Student: The target is the tRNA(Met) cytidine acetyltransferase TmcA from Alphaproteobacteria, possibly a single domain: MTQIAPARFDDIAAIVGLMQRAYRGEESKKGWTSEADLIDGDRTTPEDIGKVLANPNHHFLVARDAAGQIIGCADIEWLDDPARSCSFGKFAVEPSLQGSGLGKQLMQAAEAAAVAVFGAHRMTMTVIEGRAELVAFYQRRGYRATGSAVSMADIHHDPSMTRGHNLILLEYDKSLQTKWA

The starting design is a 72-residue minibinder: VTVIYDPELMLRYSEVLLANALEKERRARGSRDDRRARADARYAQKMVDVKKEFIAAGSFDAEDHVRAVESR

Backbone model:
Amino acid sequence: MTQIAPARFDDIAAIVGLMQRAYRGEESKKGWTSEADLIDGDRTTPEDIGKVLANPNHHFLVARDAAGQIIGCADIEWLDDPARSCSFGKFAVEPSLQGSGLGKQLMQAAEAAAVAVFGAHRMTMTVIEGRAELVAFYQRRGYRATGSAVSMADIHHDPSMTRGHNLILLEYDKSLQTKWA
Amino acid sequence: VTVIYDPELMLRYSEVLLANALEKERRARGSRDDRRARADARYAQKMVDVKKEFIAAGSFDAEDHVRAVESR
Repeated sequence: MTQIAPARFDDIAAIVGLMQRAYRGEESKKGWTSEADLIDGDRTTPEDIGKVLANPNHHFLVARDAAGQIIGCADIEWLDDPARSCSFGKFAVEPSLQGSGLGKQLMQAAEAAAVAVFGAHRMTMTVIEGRAELVAFYQRRGYRATGSAVSMADIHHDPSMTRGHNLILLEYDKSLQTKWA
Repeated sequence: VTVIYDPELMLRYSEVLLANALEKERRARGSRDDRRARADARYAQKMVDVKKEFIAAGSFDAEDHVRAVESR
């Protein structure tokens, strides 16, 4: 039975390992290798996760299997903006479990937690342009492109960070407001 | 799938957000942001109050929590 719960500090190493495995799994599905090196180096360090877990603007979730092994994760960041938005990120699913419905369950839990924890009205995320399967997944969950895009080159001025390639981040969002009886 | 909430942790988050919202309200007094800052602070207070009620009752349900906050 899968359990979704807030991460603990003891989970940091397992979370980093999962995110690294998920990164490598995405490279294989894309069928390209040299372009995988264009994304910022180590996306996740133990220090980064530790800061997130200690930050009250973040709510980090892990999914565990029946053996207690962490098989999924996602972060919810409160943006403190007029739209009452959370940002969904650090989303990873164990590569062998992609397509199993775990990603949907994790996103649904994250959306519920964004409302319960932060009072969020909107969830947003960015997706690297060209990741069609991930975009389709978000669209099936009700997310739509906002029309906003940002070049990774505009964010990173060091060519070694992007390895000279221009990566485009596309923004998607979804209203979390429901009418309650 | 079982989803576990930690109401004590959630309350701690809400209390930090309330403190931040109250500070923004004090800074915004008399400005064009005054009305929104006041509304945000009231909402943050509702979030704290409802979480305290659910913790005292010994149970937590995320959908019931949302309804309680939005109904106030």

How does it sit?

Tutor: Its opening strand pairs with target Thr2 and Ile4, while its helices cover target Val115 to Gly119 and reach Pro56, Trp78 and Asp80. These structures and all the binding effects are computed, not measured.

Student: The first round combines Y5W and H65Y. Binder Tyr5 grazes target Ala112 and Ala113, and binder His65 rests on target Ala116. Do these changes reduce binding?

Tutor: No, predicted binding increases, and both enter the parent sequence. Trp5 covers all those alanines, while Tyr65 keeps the Ala116 contact. Small alanines plausibly leave room for a broad ring, but this round cannot divide the credit.

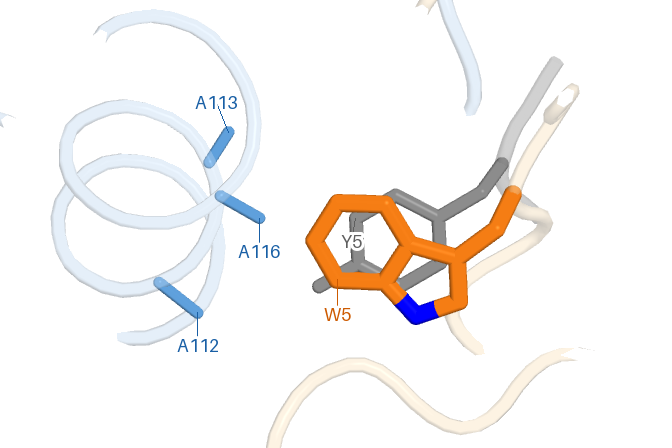
Y5W beside target Ala112, Ala113 and Ala116, with the old side chain gray, the new one orange and target residues blue. These views use one predicted model apiece and draw its polar contacts as dashes; the text follows the consensus of the predictions, so the two can differ.

Student: Binder Thr2 makes backbone hydrogen bonds with target Thr2 and Ile4. Will T2I let the binder engage more strongly?

Tutor: No, less strongly in the model. Isoleucine keeps the pairing and touches target Met1, but binder Glu63 loses target Trp180. This strand position may prefer some polarity.

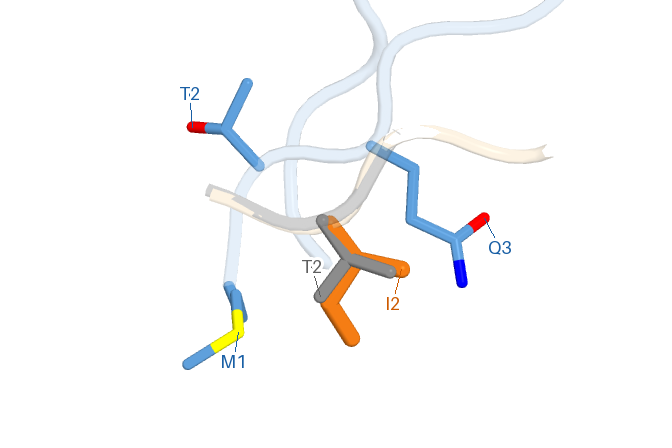
T2I with target Met1, Thr2 and Gln3.

Student: Binder Trp5 lies across target Ala112, Ala113 and Ala116. Assess whether W5Y damages binding.

Tutor: It does; predicted binding suffers badly, and no reliable placement emerges. With Tyr65 still present, this suggests that tryptophan matters in its own right.

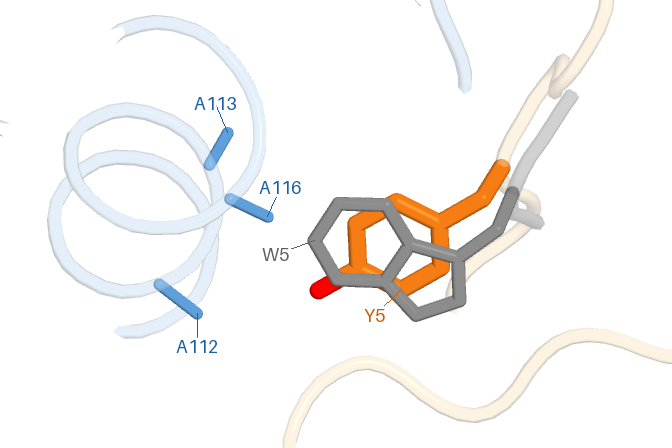
W5Y with target Ala112, Ala113 and Ala116.

Student: Does T2S, at the binder threonine paired with target Thr2 and Ile4, reduce affinity?

Tutor: Yes, predicted affinity seems to decrease. The backbone bonds survive, so contacts don't explain it. Threonine may suit by being both polar and branched, a shape that favors strands.

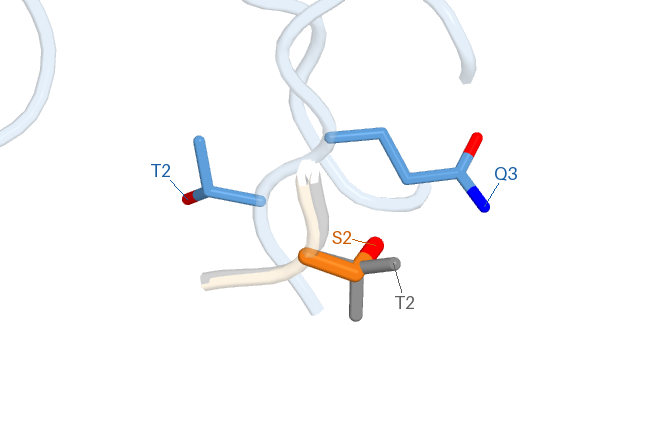
T2S with target Thr2 and Gln3.

Student: Binder Val1 touches target Thr2, Ile4 and Gln105. Does V1A reduce binding?

Tutor: Yes, it reduces computed binding. Alanine reaches the same residues but probably buries less surface.

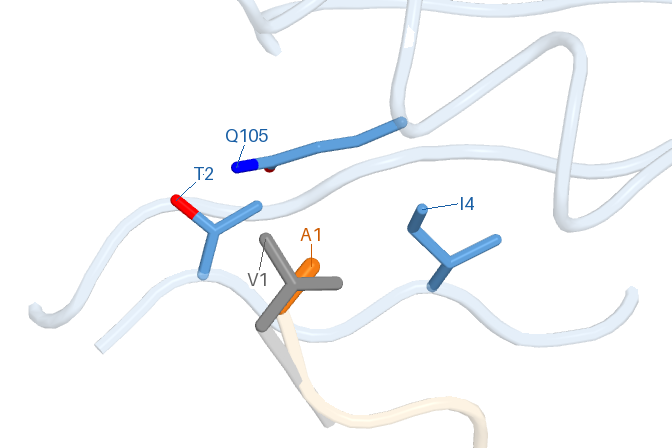
V1A with target Thr2, Ile4 and Gln105.

Student: Binder Val3, in the strand, only brushes target Ile4 and Ala109. Will V3L strengthen engagement?

Tutor: No, the prediction is much weaker. Leucine presses more closely against both, but its extra length and weaker strand preference may disturb the pairing.

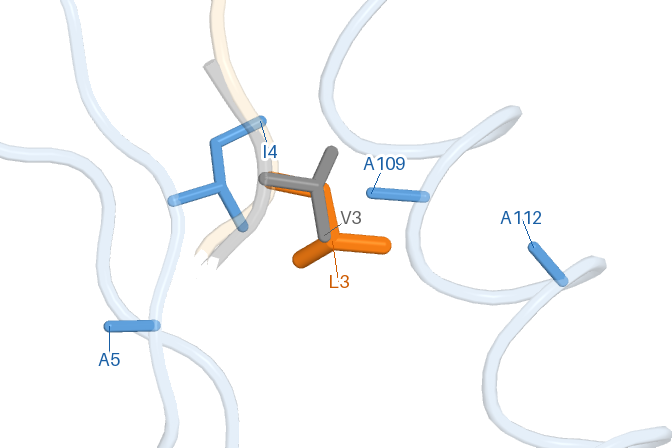
V3L with target Ile4, Ala5, Ala109 and Ala112.

Student: Assess whether W5F, at the binder tryptophan covering target Ala112, Ala113 and Ala116, damages binding.

Tutor: It does; modelled binding suffers severely, with no dependable arrangement for the complex. Like tyrosine, phenylalanine probably covers too little of this patch.

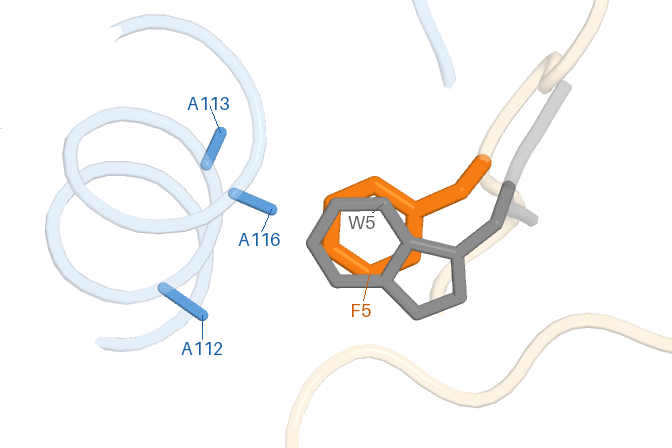
W5F with target Ala112, Ala113 and Ala116.

Student: In the first helix, binder Tyr13 touches target Pro56, His58, His59, Val117 and Phe118, hydrogen bonding to His59 and the His58 backbone. Does Y13K reduce affinity?

Tutor: No, predicted affinity seems to increase, so Lys13 joins the parent sequence. It keeps those hydrogen bonds and the Pro56 contact, while binder Tyr43 and Met47 gain contact with target Gly119. A slimmer, flexible donor may let the neighboring helix settle closer.

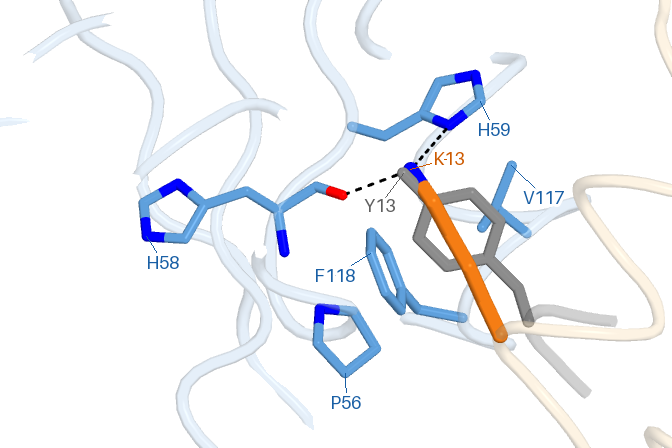
Y13K with target Pro56, His58, His59, Val117 and Phe118.

Student: Next come L9F and K13H together. Binder Leu9 rests on target Pro6, and Lys13 meets target Pro56, His58 and His59. Do they reduce binding?

Tutor: Yes, sharply, by prediction. Phe9 moves to target His59, His13 touches Val117 without lysine's hydrogen bonds, and binder Leu17 loses target Trp78. The rings may shift the helix, though neither can be blamed alone.

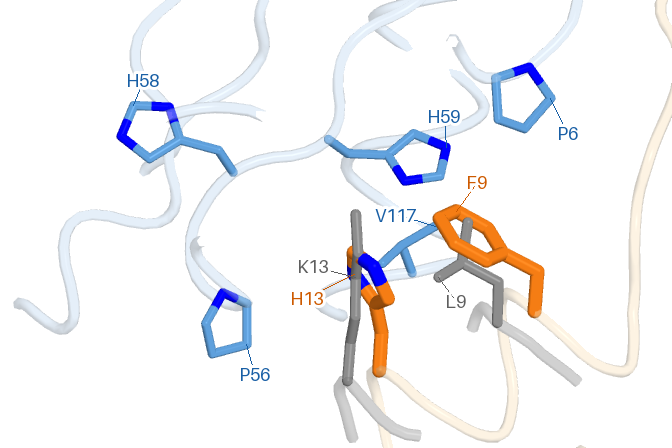
L9F and K13H with target Pro6, Pro56, His58, His59 and Val117.

Student: Binder Val66, in the third helix, contacts target Val115 and Trp180. Will V66E strengthen engagement?

Tutor: No, it is expected to bind about as strongly, so valine stays. Glutamate loses Trp180 but keeps Val115, perhaps with its charge facing water.

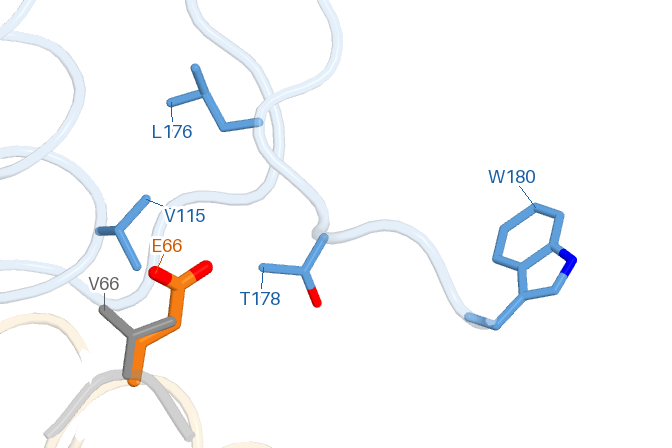
V66E with target Val115, Leu176, Thr178 and Trp180.

Student: Binder Tyr43, in the second helix, lies against target Arg84 and Gly119 and hydrogen bonds to the Gly119 backbone. Assess whether Y43S damages binding.

Tutor: It doesn't; predicted binding is stable, though the change isn't kept. Serine merely skims Arg84, so the ring's contacts appear dispensable.

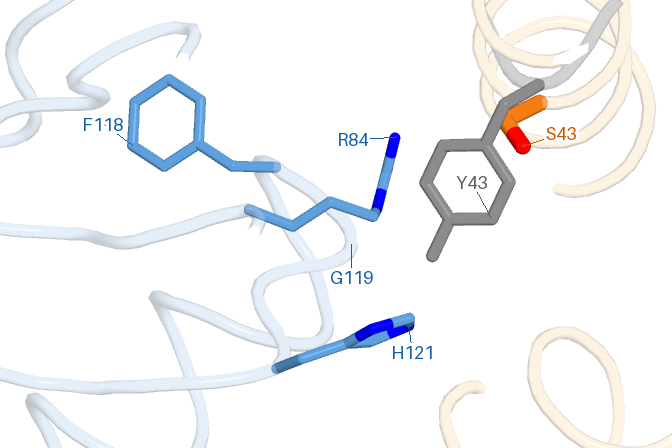
Y43S with target Arg84, Phe118, Gly119 and His121.

Student: Binder Met10 sits on target Ala116 and Val117, and binder Glu70 just reaches target Gln177. Do M10Q and E70H together reduce affinity?

Tutor: Yes, computed affinity seems to fall steeply. Gln10 retains only Val117, His70 leans on Gln177, and binder Lys13 loses target Pro56. A polar amide on a nonpolar patch is a plausible cause, but the changes aren't separated.

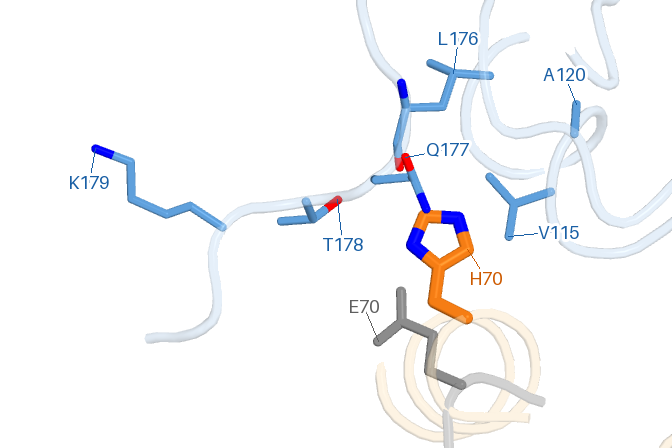
E70H with target Val115, Ala120, Leu176, Gln177, Thr178 and Lys179.

Student: Does V3S, at the binder valine lightly touching target Ile4 and Ala109, reduce binding?

Tutor: Yes, predicted binding drops greatly. Serine grazes target Ile4 and Ala5, binder Ile4 shifts onto target Ala109, and binder Val1 loses its contacts. Since leucine also fares poorly, valine's compact, branched shape probably keeps the strand aligned.

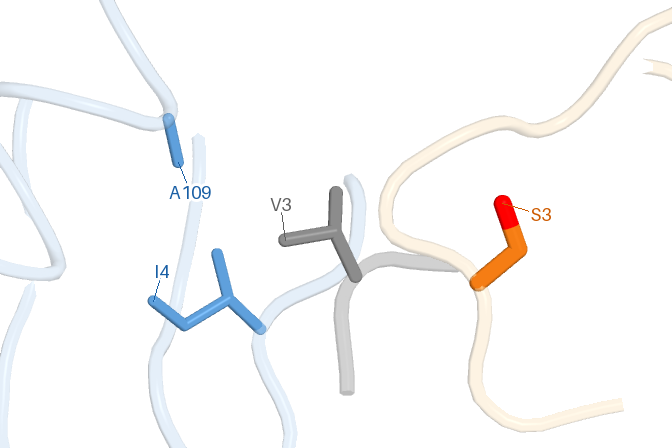
V3S with target Ile4 and Ala109.

Student: Binder Arg36, in the second helix, leans on target Pro82. Will R36A strengthen engagement?

Tutor: No, modelled binding is about the same, and the parent sequence stands. Alanine makes no lasting contact, suggesting that this spot contributes little.

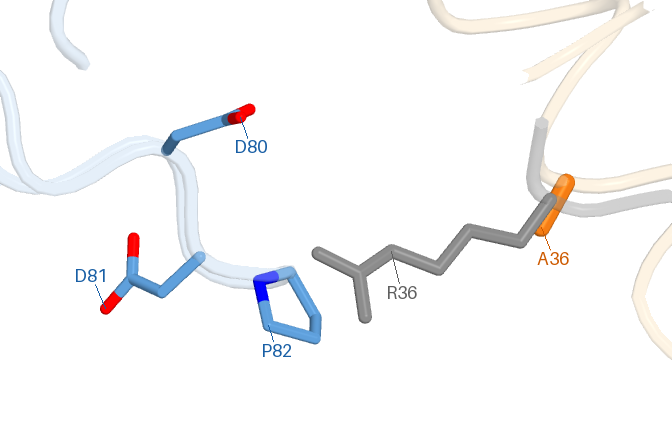
R36A with target Asp80, Asp81 and Pro82.

Student: Assess whether L9R, at the binder leucine against target Pro6, damages binding.

Tutor: It doesn't; predicted binding is stable, and leucine remains. Arginine hydrogen bonds to the target Ala7 backbone, while binder Tyr43 and Lys51 lose their bonds to target Gly119 and Val117. Gains and losses may cancel.

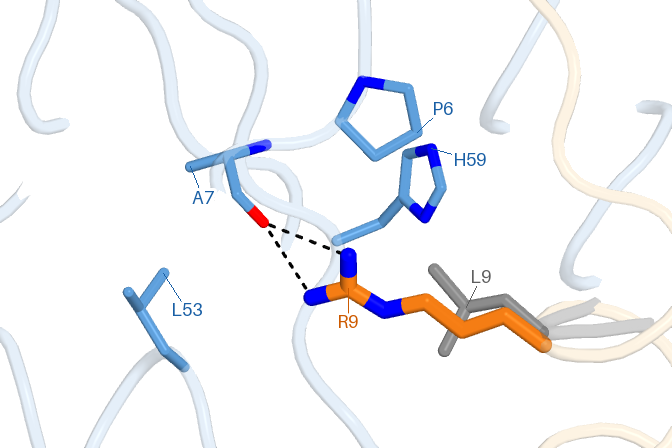
L9R with target Pro6, Ala7, Leu53 and His59.

Student: Binder Glu70, near the third helix's end, scarcely meets target Gln177. Does E70R reduce affinity?

Tutor: No, predicted affinity seems to increase, and Arg70 is carried forward. It lies against Gln177 and hydrogen bonds to the backbone of target Leu176 and Thr178. Arginine can donate to carbonyl oxygens, which glutamate ordinarily cannot.

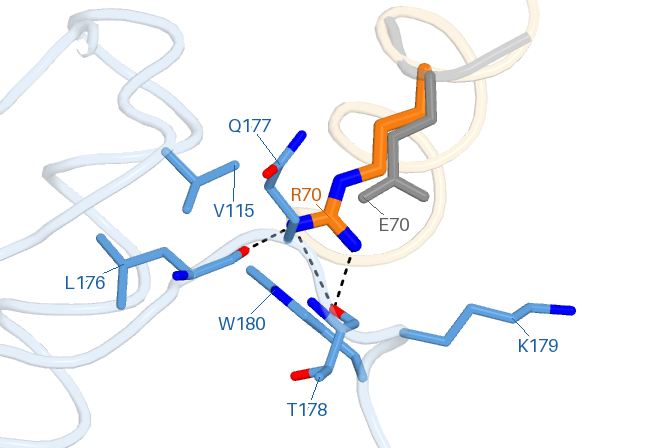
E70R with target Val115, Leu176, Gln177, Thr178, Lys179 and Trp180.

Student: Binder Ser14, in the first helix, makes faint contact with target Val117. Does S14M reduce binding?

Tutor: Yes, the model has it reduced. Methionine settles on Val117, but binder Ala62 loses target Trp180, and Arg70 loses its bond to target Leu176. The bulk may tilt the binder.

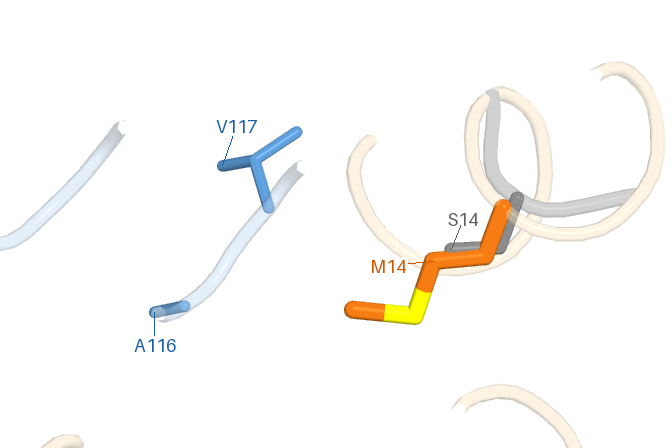
S14M with target Ala116 and Val117.

Student: Binder Met47, in the second helix, rests on target Phe118 and Gly119. Will M47R strengthen engagement?

Tutor: Yes, it is predicted to bind more strongly, and Arg47 is kept. It preserves both contacts and hydrogen bonds to the target Val117 backbone, although binder Lys51 loses its bond there and Arg70 eases off target Gln177. Arginine's stem probably substitutes for methionine while its tip satisfies a carbonyl at the target helix's end.

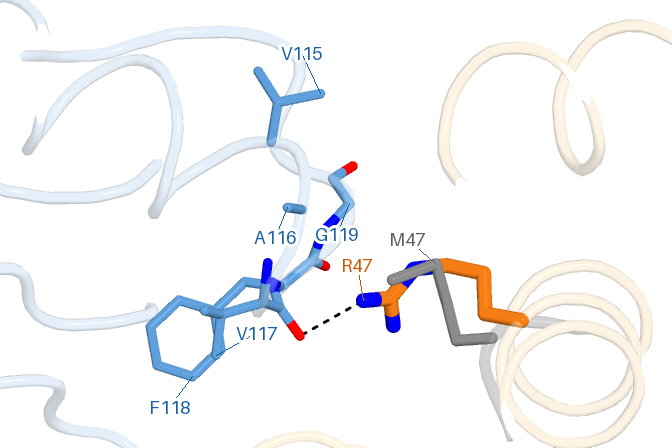
M47R with target Val115, Ala116, Val117, Phe118 and Gly119.

Student: Which design is best overall?

Tutor: The one carrying Y5W, Y13K, M47R, H65Y and E70R, predicted to bind far better than the start, with a confidently modelled interface: VTVIWDPELMLRKSEVLLANALEKERRARGSRDDRRARADARYAQKRVDVKKEFIAAGSFDAEDYVRAVRSR

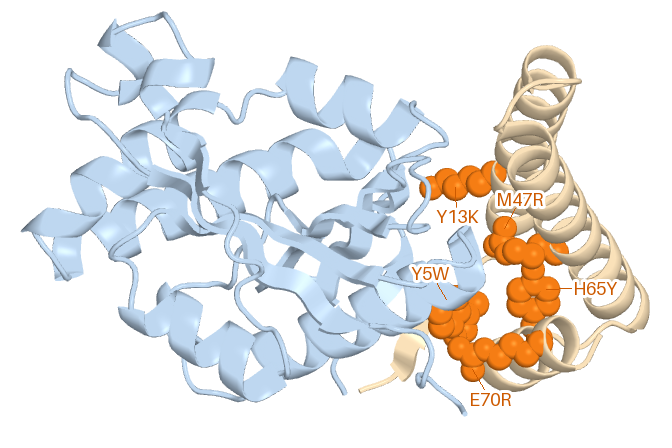
The whole final complex, with the target pale blue, the binder pale orange and side chains that differ from the start as orange spheres.

Student: What does this target want from a binder?

Tutor: The predictions favor an opening strand of Val1, Thr2 and Val3 paired with the target's own, and Trp5 spread over target Ala112, Ala113 and Ala116. Binder Met10 and Leu17 supply nonpolar contact around target Val117 and Phe118, although neither is tested alone, and Tyr65's own contribution is unknown.

They also favor long hydrogen bond donors: binder Lys13 at target His58 and His59, Arg47 at the Val117 backbone, and Arg70 at the target's tail, where it finally bonds to the backbone of Gln177 and Lys179. Binder positions 9, 36, 43 and 66 each tolerate a very different side chain.

The predictions argue against smaller rings at binder position 5, reshaping the opening strand's side chains, methionine at 14, and the pairs L9F with K13H and M10Q with E70H. Added contact in one place can come with lost fit elsewhere.